# Side-chain choices in a minibinder for Pmp20

Our target is peroxisomal membrane associated protein 20 (Pmp20) from Schizosaccharomyces pombe: MVAVGSTLPKVTLWENKPEEVVEFPSQGKFIIVGVPGAFTPPCSSQVPGYIANEKQFAAKGISGIYVVAVNDVFVTKAWKKSFDGGEQSGVHFVADWNGEFTKAFDAGFDASGLLGPLRSKRYAAVVENGKVVKVFIENEVTDVDISSADKVLSSL

Our starting design is a minibinder of 95 residues: MRISIEVEITDPKTGEVYVYFNNVDSPERLEELLKYLMQAILERGVKKIEVRVRADDPELARELAELIVRIFKELGFTNIRVEIRGNEIRVTAEL

Here is the predicted structure of the unmutated complex.
Amino acid sequence: MVAVGSTLPKVTLWENKPEEVVEFPSQGKFIIVGVPGAFTPPCSSQVPGYIANEKQFAAKGISGIYVVAVNDVFVTKAWKKSFDGGEQSGVHFVADWNGEFTKAFDAGFDASGLLGPLRSKRYAAVVENGKVVKVFIENEVTDVDISSADKVLSSL
Amino acid sequence: MRISIEVEITDPKTGEVYVYFNNVDSPERLEELLKYLMQAILERGVKKIEVRVRADDPELARELAELIVRIFKELGFTNIRVEIRGNEIRVTAEL
């Protein structure tokens, strides 16, 4: 279970292309959205809300939104592009291809029956000055409820 | 059945406030969740906790309040305060 009050793991993540490393801000407030897999119906139903509400999140002091999936960077880039407005969106689609961030963040589950041996639970985390201050974890990985953009936004 | 739960803890050293959010679908799942969270929270030395719950109706809310109080007592918390407003509950406790 992702623990409130913890700092983020120092684990490499990727975005856009294989050589491009993601750096989370050390200061300020941002959101991590963990999802079980790119292109899956529940994940694809969740993400448009974050894209559509970028300005509303920014008005609440959120400097960035990072959607993290245990997929490679070619998959996450294509997934971002698949959304209306996705290519132009400031939302980061982040690849945790080896699952090491998800594992270190204690957010993994065994999806061997469908998706692969390690995938991310569905969660949202608000990170402030390098610490996790709020965590929204779905009861079931297929649920899009407490971790939806509207629910997270209303908590800010 | 839908039970929305927020568990708020205060770090005893820094005074920082952290919040855990979840929805569960039964009182039994609520009990399991709370016992799991409280075990982890107590291991960190947290001494002040607030649990906020929204239920589908006021009768369920009263049932959940009693459940939460019982759990906190079993875990050794004291100064347990309960506020119930319709279908919403707030329980605060200290160790």

None of the binders we will look at has been made or tested, so every structure and every outcome is a computed prediction.

Let's begin with the site. The target offers a strand running from K131 to I137, and the binder lays its strand 2 alongside it. Binder V19 and F21 make backbone hydrogen bonds with target V133, V135 and I137, while binder E16 forms a salt bridge with target K131.

Nearby is the target's largely nonpolar N-terminus, M1 to G5, which meets Y18 and Y20 from the binder's strand 2 and Y36, L37 and R44 from its helix 1. Beyond the strand lies a target loop carrying E138, N139, E140, D145 and I146, which the binder reaches with R2, N23 and R29. Each trial makes one change to the best design so far.

## Helix 1 and the end of strand 2

We start in the binder's helix 1 with A40W. Against Pmp20, this variant is predicted to be a far worse binder than the starting design. The alanine has no lasting contact with the target, and with tryptophan there is no reliable model of the complex to inspect. Perhaps the large, rigid indole cannot fit beside the target's N-terminus, but that is an inference. We keep the alanine.

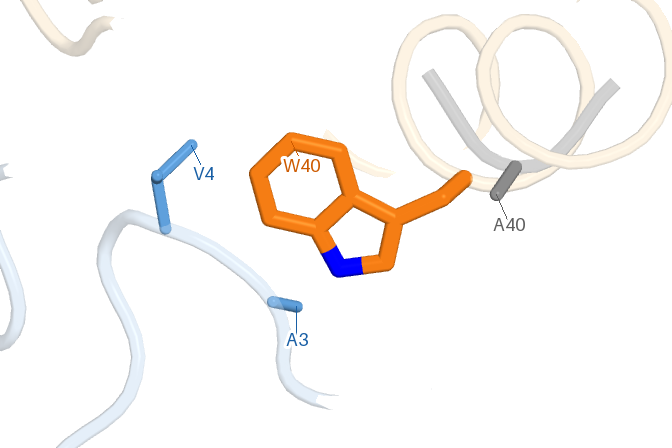
A40W beside target A3 and V4, with the old side chain in gray, the new one in orange and the target's residues in blue. The close-ups each come from a single predicted structure, whose polar contacts are dashed; the discussion ignores those that don't recur across predictions.

At the same position, take A40K. Following this change, the complex shows about the same predicted binding. Lysine, like alanine, finds no stable partner on the target. Elsewhere, binder Y20 trades target I137 for A3 and the backbone of V4, and binder R29 loses its hydrogen bond to target N139. A long, flexible side chain seems to be tolerated, though a positive charge alone earns nothing. The starting design stays.

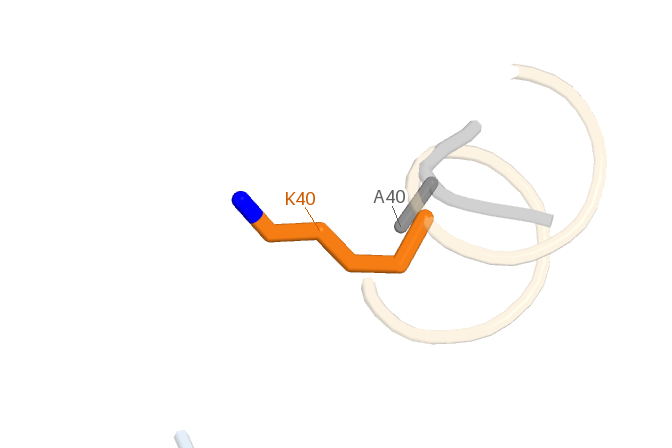
A40K on the binder, with no target residue close enough to be drawn.

Now we move to strand 2 for N23S. If this change goes ahead, we expect the starting design to remain the better binder. The asparagine hydrogen-bonds to target D145 and rests against I146, whereas serine only grazes those residues and N139. Binder F21 gains contact with target V135 but loses its backbone bond to I137, and binder R29 lets go of target N139. Serine is probably too short to hold this end of the interface in place, so we keep N23.

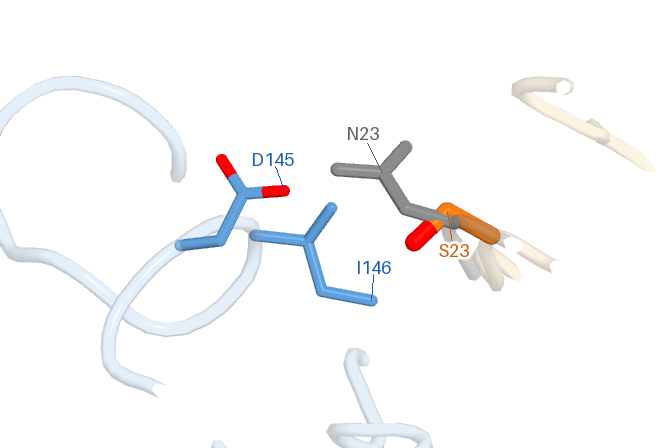
N23S with target D145 and I146.

Back on the helix, we try A40R. This variant is a better predicted binder of the target than the starting design. Where alanine has no partner, arginine forms a salt bridge with target D106. Binder Y20 also exchanges its contact with target I137 for a hydrogen bond to the backbone of V4. That exchange happens with lysine too, so the salt bridge is the likelier source of the gain. Arginine reaches a little farther than lysine, and its flat guanidinium group pairs well with a carboxylate. We carry A40R forward.

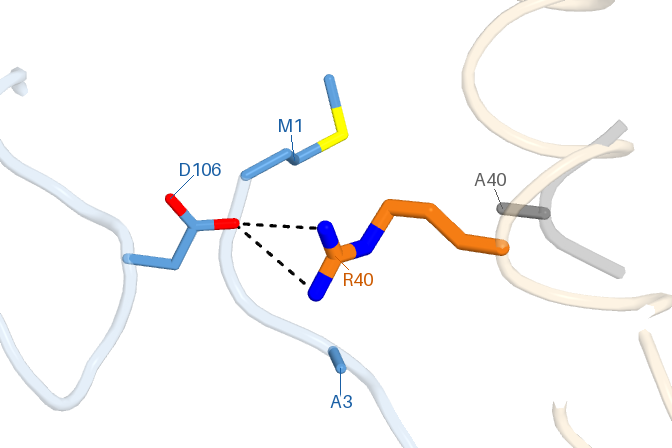
A40R with target M1, A3 and D106.

On that background comes N23L. With leucine in place, the modelled complex shows severely impaired binding. We give up the asparagine that engages target D145 and I146, and no trustworthy bound arrangement emerges. Leucine is close to asparagine in size and might suit I146, but its side chain cannot donate a hydrogen bond to D145. Taken with serine, this suggests that the position needs both reach and polarity. N23 stays.

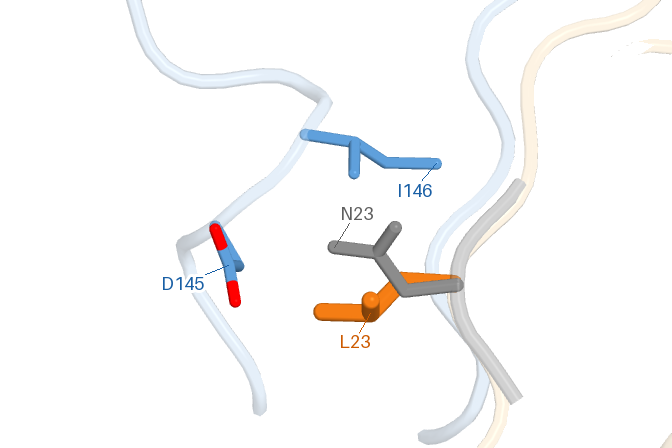
N23L with target D145 and I146.

## The flanks and the paired strands

Target D145 also lies near the binder's N-terminal loop, where the change is R2Y. If we make it, the best design so far is roughly matched in predicted binding. In that design R2 only brushes D145, while tyrosine lies against it and donates a hydrogen bond. Meanwhile, binder D25 comes close to the like-charged target E140, and binder F21 loses contact with target S155. The gains and losses may simply cancel, and we retain R2.

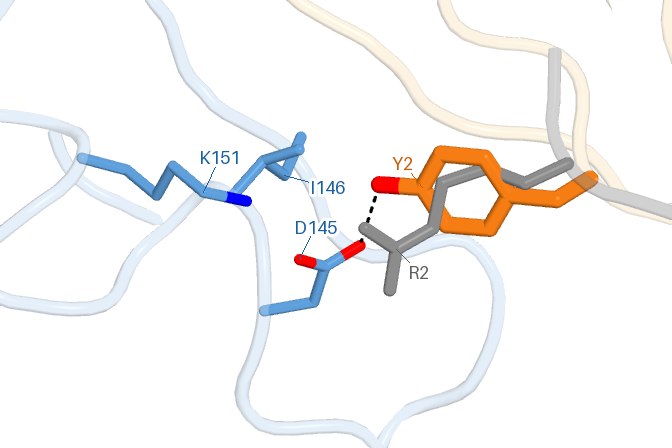
R2Y with target D145, I146 and K151.

Across the interface, in helix 1, we have Y36H. Toward this target, the variant is computed to be a worse binder than the best design so far. Tyrosine sits against target M1 and hydrogen-bonds to its backbone; histidine keeps the contact without the bond, although binder R40 now bonds to that backbone.

The effects spread. Binder Y20 gives up its bond to target V4 and touches I137, binder F21 and N23 lose their packing with target S155 and I146 respectively, and binder D25 approaches target E140. These scattered shifts may matter more than the local one. We leave histidine behind.

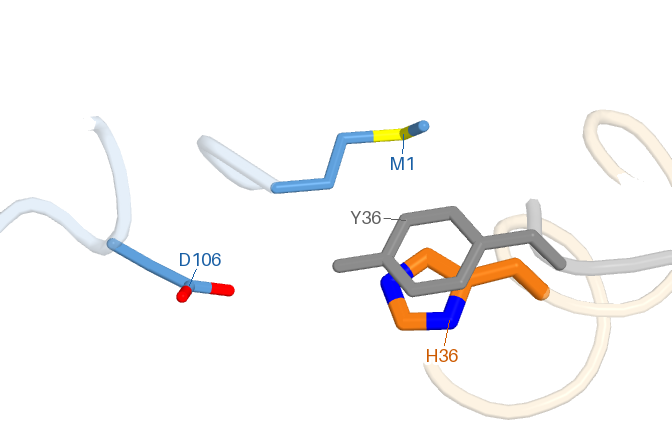
Y36H with target M1 and D106.

In the middle of strand 2, consider V19A. After this change, predicted binding is greatly weakened. V19 pairs through its backbone with target V133 and V135, and the alanine variant cannot be placed on the target with any certainty. Why should a side chain matter when the bonds belong to the backbone? Branched residues such as valine favor an extended strand, while alanine leans toward helix, so valine plausibly holds this segment in shape for pairing. We keep V19.

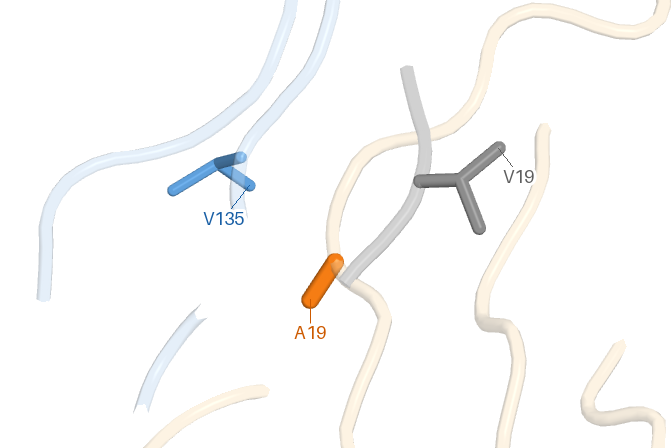
V19A near target V135, with the old binder laid onto the new pose.

We return to the helix with Y36E. If this change goes in, the best design so far is predicted to be outperformed. Glutamate still lies against target M1, loses the tyrosine's hydrogen bond and adds no new partner, so the contacts don't explain the gain. They do suggest that the lost bond alone is not what hurts histidine. One possibility is that glutamate, a helical turn from binder R40, steadies that arginine with a negative charge that tyrosine and histidine lack. We now carry Y36E/A40R.

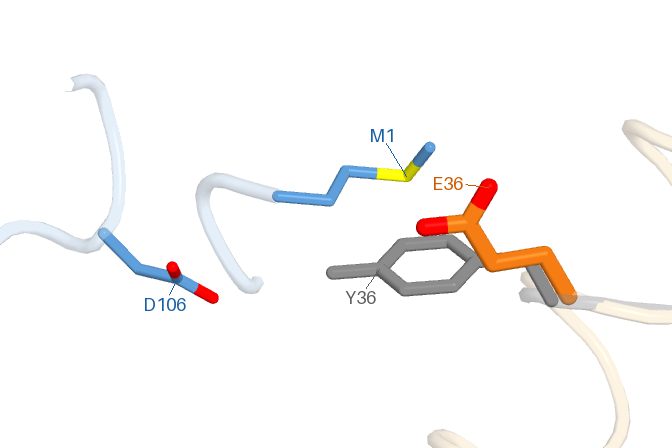
Y36E with target M1 and D106.

## Around target I146, I137 and M1

In the binder's strand 1, the change is S4L. For this target, the variant is a better modelled binder than the best design so far. Serine makes no consistent contact, and leucine only skims target D145 and I146. Binder N23, however, gains hydrogen bonds to target E138 and the backbone of N139. The benefit may therefore be indirect, with leucine helping to seat the asparagine against the target loop. Our design becomes S4L/Y36E/A40R.

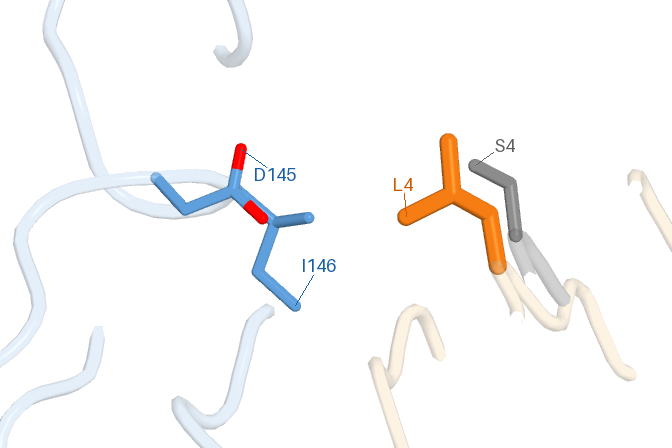
S4L with target D145 and I146.

Next door to N23, we try N22D. Following this change, the complex shows sharply reduced binding in the prediction. The asparagine now makes only glancing contact with target M1, I137 and I146, and aspartate yields no dependable structure of the complex. These side chains are almost the same shape, which points to charge: burying a carboxylate among such nonpolar neighbors would probably be costly. Aspartate is set aside.

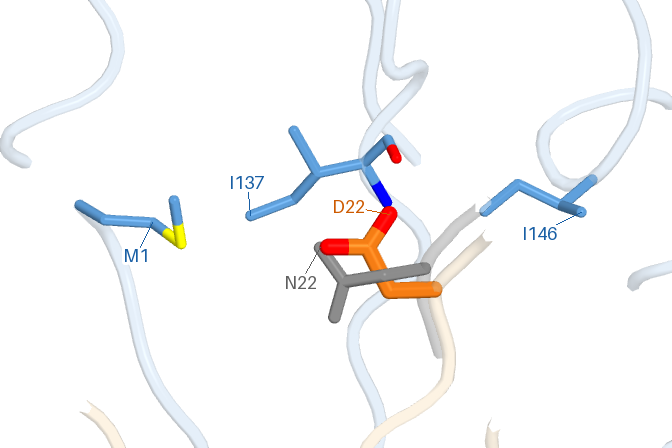
N22D with target M1, I137 and I146.

What about N22W? If it goes ahead, we expect a binder about as good as the best design so far. Tryptophan turns the light contacts with target M1 and I137 into real packing, and binder Y20 gains contacts with target V2 and I137. Against that, binder F21 loses its packing with target V135, and binder R29 its bond to target N139. The patch appears to welcome a ring, but accommodating one this large may cost as much as it returns. We do not adopt it.

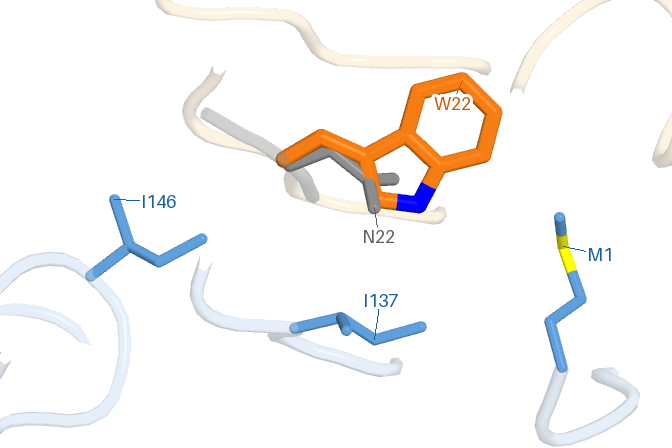
N22W with target M1, I137 and I146.

On helix 1, the next trial is R40Y. As a binder of Pmp20, this variant is predicted to be slightly worse than the best design so far. Arginine touches target M1 and forms the salt bridge with D106. Tyrosine gives up that bridge, lies along target M1, A3 and V4, and hydrogen-bonds to the V4 backbone.

Binder Y20 and R44 lose their own holds on V4, while binder Y20 and N22 gain contacts with target I137. The new interactions seem to repay most of the loss, so unlike tryptophan, this smaller ring appears to fit. R40 remains.

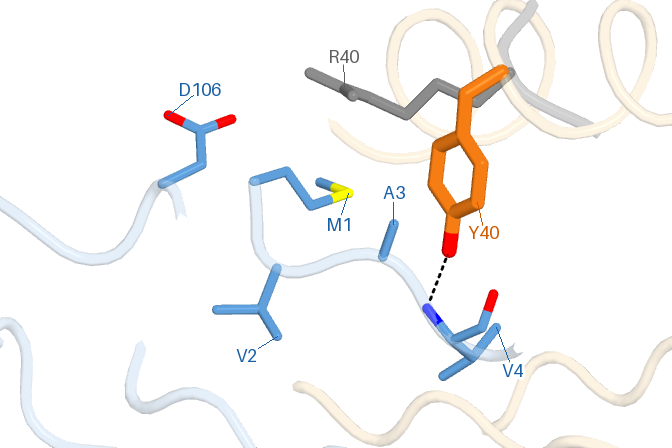
R40Y with target M1, V2, A3, V4 and D106.

Back on strand 2, we make N22F. With this change, the complex shows improved predicted binding. Phenylalanine settles against target M1 and I137, which asparagine hardly reaches. Some contacts go: binder F21 no longer packs with target V135, binder N23 loses its bond to target E138, and binder L37 leaves target M1. Since tryptophan reaches the same residues without a gain, phenylalanine may be the better size for this nonpolar patch. We keep it.

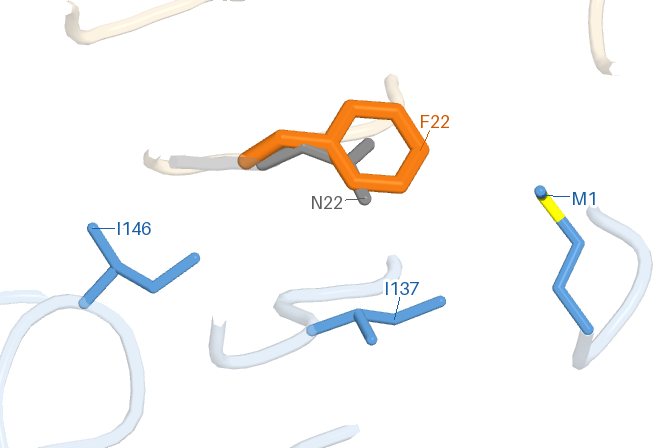
N22F with target M1, I137 and I146.

## What Pmp20 wants from a binder

The best design overall is S4L/N22F/Y36E/A40R. It is predicted to bind far better than the start, and its interface is modelled with confidence.

Here is its sequence: MRILIEVEITDPKTGEVYVYFFNVDSPERLEELLKELMQRILERGVKKIEVRVRADDPELARELAELIVRIFKELGFTNIRVEIRGNEIRVTAEL

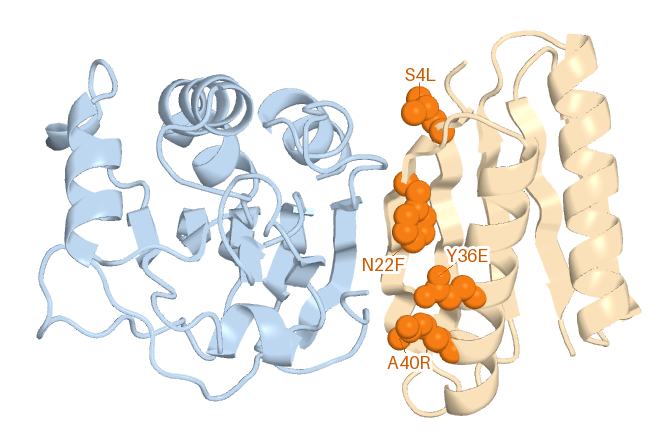
The whole final complex, with the target in pale blue, the binder in pale orange and the side chains changed by S4L/N22F/Y36E/A40R as orange spheres.

The predictions favor a binder strand that pairs with target V133 to I137 through V19 and F21, with Y18 and Y20 covering target V4. They favor phenylalanine at binder position 22, against target M1 and I137, and asparagine at 23, where it can bond to target D145.

Around that core, they favor arginine at binder position 40 to reach target D106, along with leucine at 4 and glutamate at 36, whose benefits may be indirect. Binder E16 and R2 supply salt bridges to target K131 and D145, although tyrosine does about as well at position 2.

The predictions weigh most heavily against alanine at binder position 19, aspartate at 22, leucine at 23 and tryptophan at 40, and less heavily against serine at 23 and histidine at 36. They reward a preserved strand pairing, with each side chain around it matched to its patch in both size and polarity.